Shaping a nanobody against ribosomal silencing factor RsfS

A helical tyrosine, offering both an aromatic face and a hydrogen-bonding hydroxyl, marks this site on ribosomal silencing factor RsfS from Actinomycetes. Nearby strands mix hydrophobic and charged side chains. All structures and binding effects here are inferred by computation, not observed.

Target: MTATTESIDLVRAAALAADQKKAENVVAFDVSESLAITDVFMVASAPNERQVSAVVDAVEEALIERFDRRPLRREGKGEGRWVLLDFGDAVIHVLHDEDREFYALERLWGDCPAIDVQLPAPGRPDAAGPADDDAARAV

Starting nanobody: QLQLVESGGGLVQAGGSMRLSCAASGTIILYEVGWHRQAPGKQRELVAKIFQDNTKYDDSVKGRFTISRDNTKNTVYLQMNSLKVEDTAVYYCAAEYIIVSPTYYWGQGTQVTVSS

Numbering runs sequentially along each chain and follows no antibody scheme. Each round mutates the incumbent, the best nanobody so far.

Round 1. What does Leu30→Ile/Ser101→Gln do to the starting design?

Prediction: It ranks about the same, so the start stays. In CDR1, Ile30 only grazes target Leu108, against which leucine packs. In CDR3, Gln101 trades serine's hydrogen bond to target Asp86 for one to target Arg73.

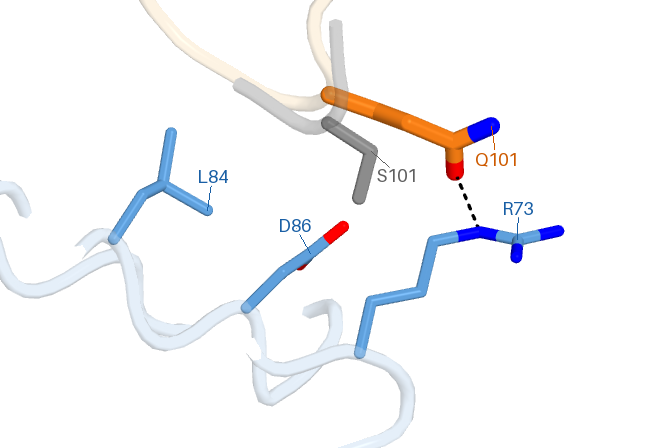
Ser101→Gln, with the old side chain gray, the new one orange, and target Arg73, Leu84 and Asp86 blue. The close-ups each come from a single predicted structure, whose polar contacts are dashed; some don't hold up in repeat predictions, and the text doesn't count them.

Round 2. How does Leu30→Asn/Pro102→Phe fare?

Prediction: It far outperforms the start in silico and becomes the incumbent. In CDR3, Pro102 rests on target Glu75 and Lys77. Phenylalanine keeps these contacts, reaches target Gly76, Trp82 and Leu84, and adds a backbone hydrogen bond to target Glu75. Asn30 largely lets go of target Leu108, so the ring's coverage of the strands is the likelier cause.

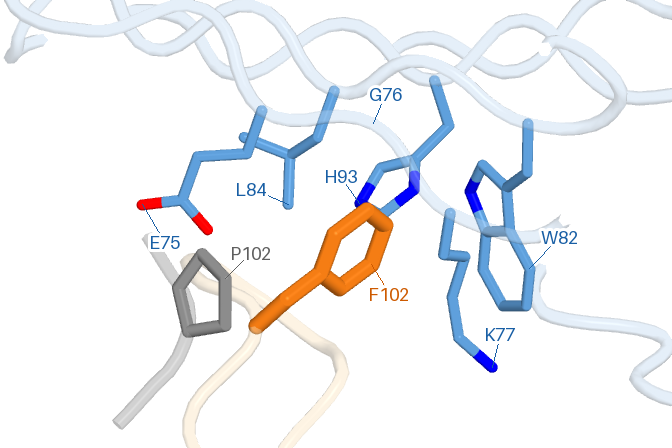
Pro102→Phe among target Glu75, Lys77, Trp82 and Leu84.

Round 3. What follows from Glu32→Ile/Phe102→His?

Prediction: The variant scores far below the incumbent. No reliable complex emerges, so only the old contacts offer clues. Isoleucine cannot reproduce the hydrogen bond from CDR1's Glu32 to target Tyr103, and histidine may be too polar for target Trp82 and Leu84.

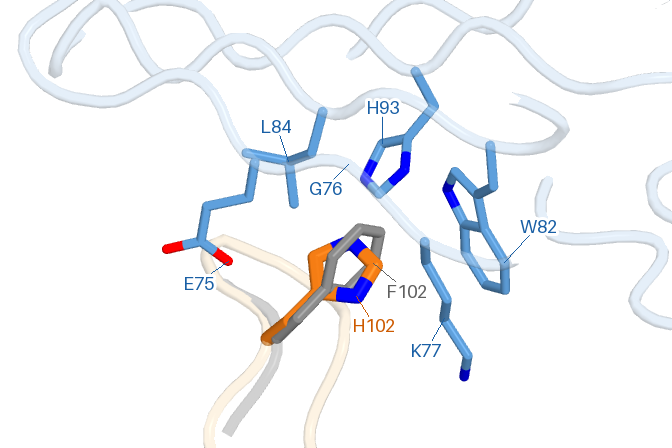
Phe102→His beside target Glu75, Trp82 and Leu84.

Round 4. Where does Glu32→Asp/Phe102→Pro rank?

Prediction: It ranks far worse, and its placement on the target is uncertain. Proline removes the ring that covers the strands, while aspartate shortens the side chain facing target Tyr103. Round 2 makes the missing ring the main suspect.

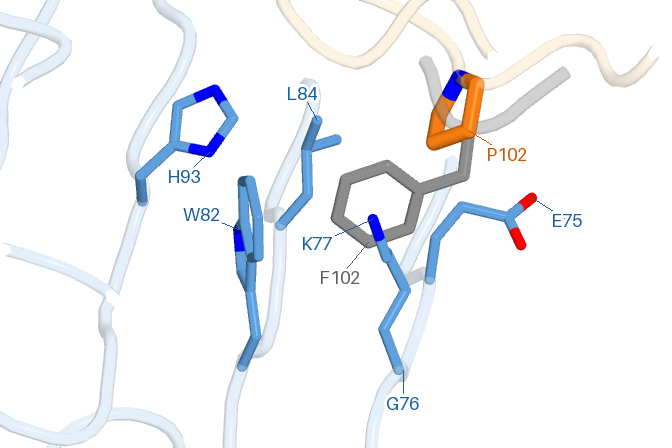
Phe102→Pro near target Glu75, Lys77 and Trp82.

Round 5. What is the effect of Thr55→Arg/Val100→Ser?

Prediction: Predicted affinity is essentially unchanged, and the incumbent stays. Either residue at CDR2 position 55 merely brushes the target's own Phe102. In CDR3, Ser100 exchanges packing against target Val91 for a backbone hydrogen bond to target Arg73, perhaps an even trade.

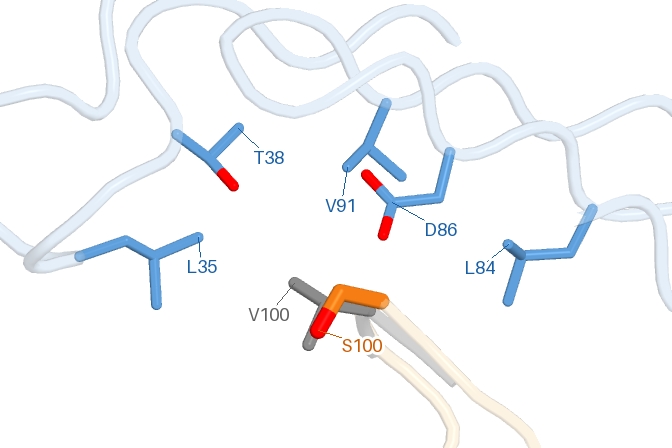
Val100→Ser with target Leu35, Thr38 and Val91.

Round 6. How does Gln52→Leu/Phe102→Met compare?

Prediction: It is expected to be a weaker binder. In CDR2, Leu52 lies against target Leu108 as glutamine does, and methionine retains all of phenylalanine's partners. The contacts therefore leave the decline unexplained, though a flexible chain may fit less snugly than a flat ring.

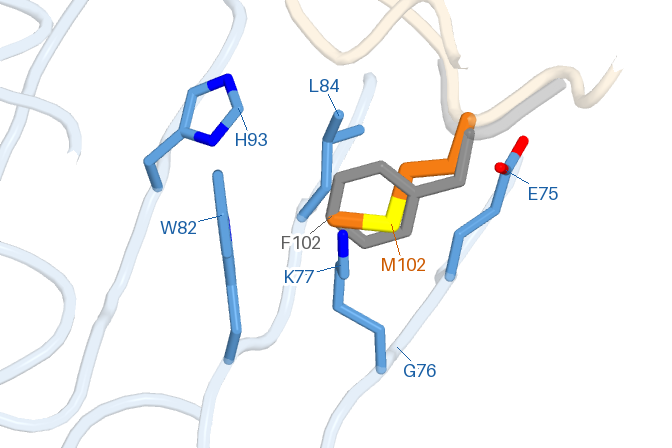
Phe102→Met among target Glu75, Trp82 and Leu84.

Round 7. What about Thr55→Leu/Phe102→Met?

Prediction: This pair underperforms in silico. Leu55 stays peripheral, Met102 again keeps the strand contacts, and binder Phe51 loses its packing against target Leu108. Methionine is common to rounds 6 and 7, which implicates it without isolating it.

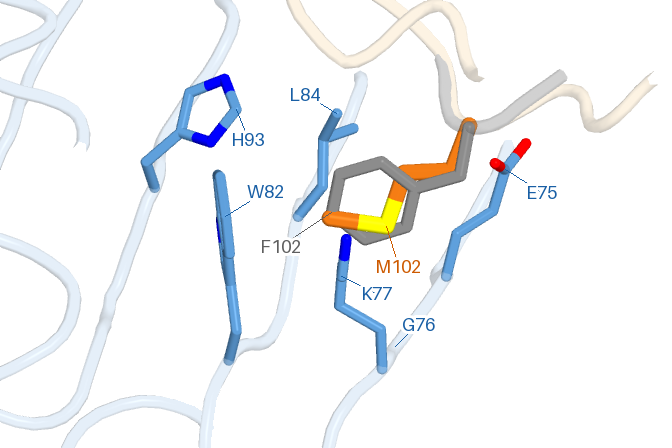
Phe102→Met beside target Gly76, Lys77 and Trp82.

Round 8. What comes of Ile99→Asp/Phe102→Asp?

Prediction: Predicted affinity is far lower, with no dependable binding geometry. In the incumbent, CDR3's Ile99 nestles against target Leu108 and Trp109. Both mutations put charge where hydrophobic surfaces meet, and stripping water from those carboxylates is probably costly.

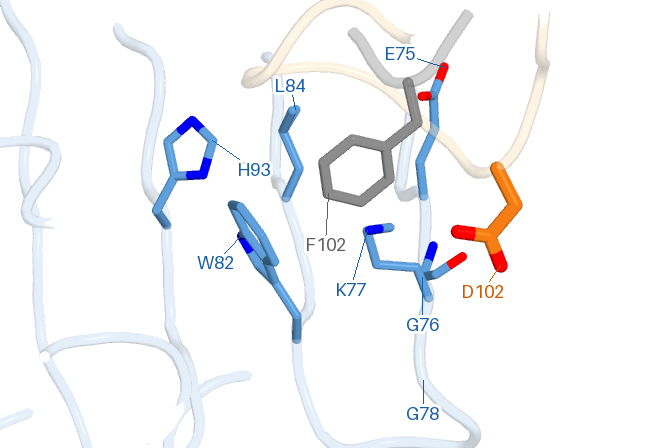
Phe102→Asp, laid onto the earlier design's pose, with target Glu75, Trp82 and Leu84.

Round 9. How does Lys49→Leu/Ile99→Thr perform?

Prediction: It scores far below the incumbent. In CDR2, Leu49 forfeits lysine's hydrogen bond to target Tyr103 and its contact with target Phe102. The smaller, more polar Thr99 keeps the backbone hydrogen bond to target His93 and still meets target Leu108, but loses target Trp109. Either mutation could be responsible.

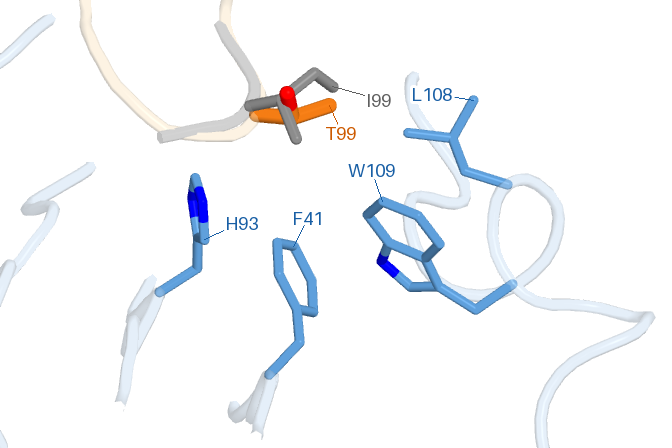
Ile99→Thr with target Phe41, His93, Leu108 and Trp109.

Round 10. What happens with Gln52→Arg/Phe102→Pro?

Prediction: A much weaker binder is expected, and no trustworthy pose is found. The CDR3 ring is gone again, and Arg52 might also bring positive charge near target Arg107.

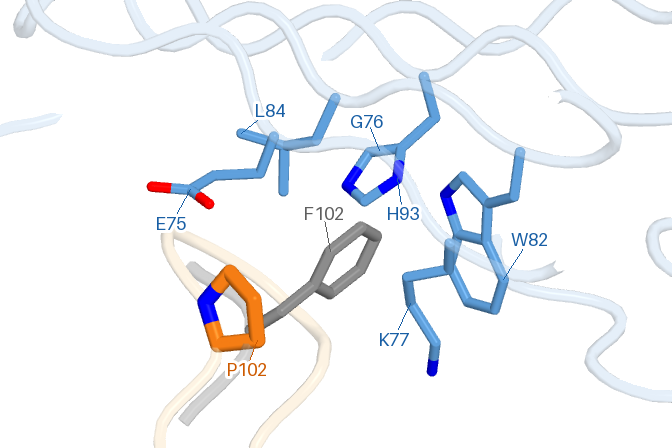
Phe102→Pro beside target Lys77, Trp82 and Leu84.

Round 11. Where does Ser101→Thr/Phe102→Leu land?

Prediction: It ranks far worse. Thr101 gains a hydrogen bond to target Glu75, which serine scarcely reaches, but Leu102 loses the ring's contacts with target Lys77 and Trp82. Hydrophobicity alone seems insufficient here, and reach and shape probably matter too.

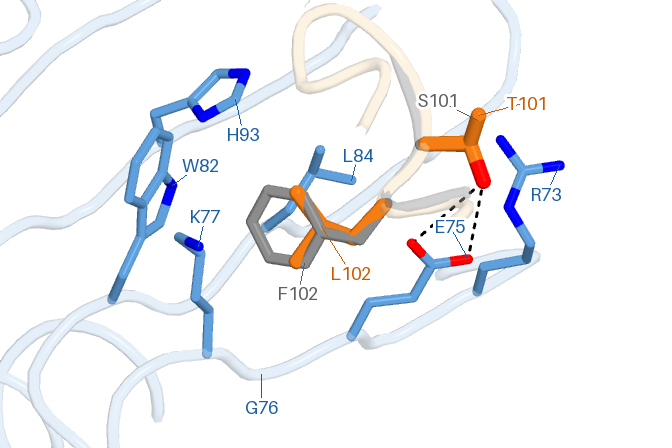
Ser101→Thr/Phe102→Leu with target Arg73, Glu75, Lys77 and Trp82.

Round 12. What comes of Ile29→Ser/Glu32→Asp?

Prediction: Predicted affinity is higher, and both CDR1 mutations are carried forward. Neither residue at position 29 touches the target steadily, and Asp32 keeps glutamate's packing and hydrogen bond with target Tyr103. The contacts do not explain the gain, although a shorter acid may give up less freedom on binding. Aspartate's acceptance here points further toward proline as the problem in round 4.

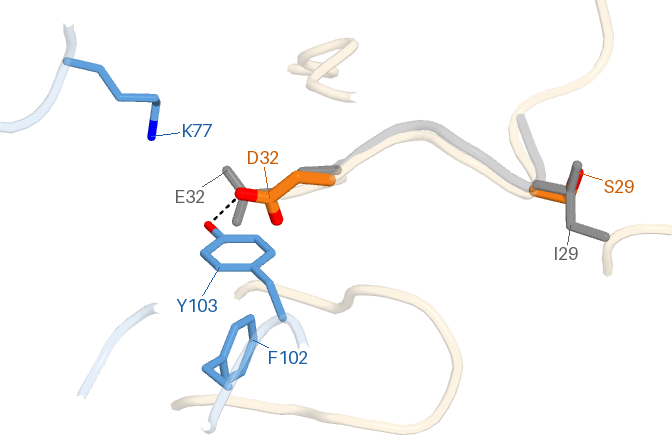
Ile29→Ser/Glu32→Asp with target Lys77, Phe102 and Tyr103.

Round 13. How does Gln52→Leu/Asn54→Ser fare?

Prediction: This CDR2 pair scores above the incumbent and replaces it. Leu52 keeps the contact with target Leu108 and also leans on target Arg107. Ser54 preserves asparagine's packing against target Phe102 and the hydrogen bond to its backbone, while adding a hydrogen bond to target Arg107. Engaging that arginine plausibly helps, but the credit cannot be divided.

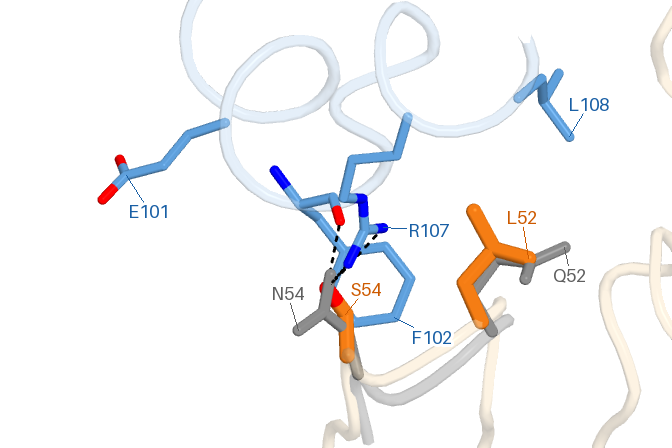
Gln52→Leu/Asn54→Ser with target Phe102, Arg107 and Leu108.

Round 14. What does Ser54→Arg/Val100→Ile do?

Prediction: It underperforms in silico by a wide margin. Arg54 replaces the hydrogen bond to target Arg107 with a nearby like charge, and binder Leu52 loses contact with that residue. Repulsion seems to outweigh new links, including a salt bridge from binder Asp53 to the same arginine. Ile100 meets target Val91 as valine does.

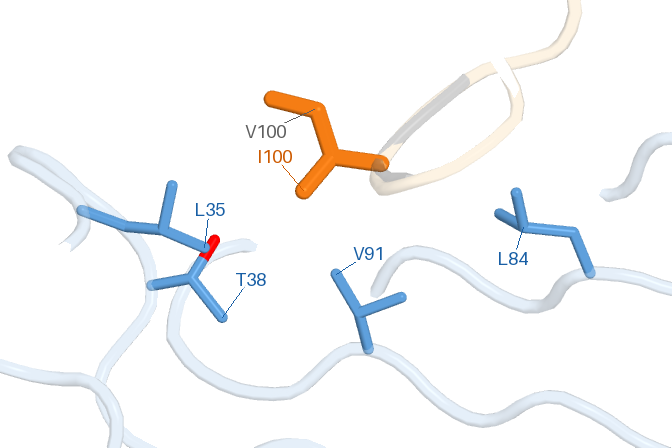
Val100→Ile near target Leu35, Leu84 and Val91.

Round 15. How does Lys56→Tyr/Val100→Leu compare?

Prediction: It scores about level with the incumbent, which stays. In CDR2, Tyr56 rests on target Phe102 as lysine does. Leu100 keeps target Val91, reaches target Leu35 and adds a backbone hydrogen bond to target Arg73, without evident net benefit.

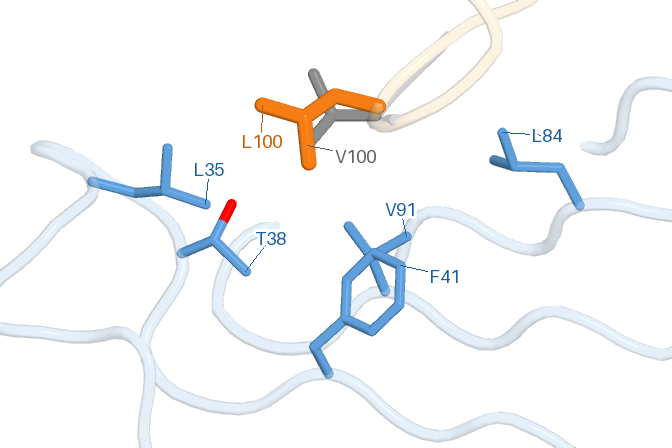
Val100→Leu with target Leu35, Phe41 and Val91.

The best design overall comes from round 13 and carries Ile29→Ser/Leu30→Asn/Glu32→Asp/Gln52→Leu/Asn54→Ser/Pro102→Phe. It ranks far better than the start, and its interface is modelled with confidence.

Final nanobody: QLQLVESGGGLVQAGGSMRLSCAASGTISNYDVGWHRQAPGKQRELVAKIFLDSTKYDDSVKGRFTISRDNTKNTVYLQMNSLKVEDTAVYYCAAEYIIVSFTYYWGQGTQVTVSS

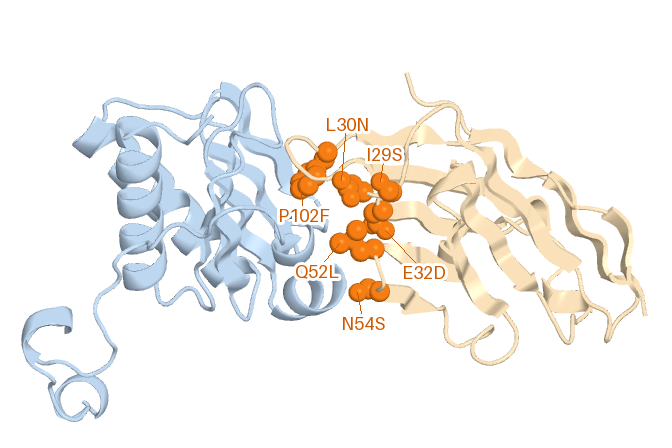
The whole final complex, with the target pale blue, the binder pale orange and side chains that differ from the start as orange spheres.

Against RsfS, the predictions favor hydrophobic anchors in CDR3. Binder position 102 does best with phenylalanine spread across target Lys77, Trp82 and Leu84, and position 99 with isoleucine against target Phe41, Leu108 and Trp109. Alongside them, binder Ile98 bridges target Trp82 and Tyr103, and binder Glu96 pairs with target Lys77.

On the helical side, they favor surrounding target Tyr103 with hydrogen bonds from binder Asp32 and Lys49 and packing from binder Phe51. Leucine at binder position 52 and a small polar serine at 54 suit target Arg107, while binder positions 55, 56 and 100 appear more tolerant. Although every comparison involves paired mutations, the predictions argue against replacing the binder's Phe102, making position 99 polar or charged, removing the hydrogen bond at 49, or placing a positive charge at 54.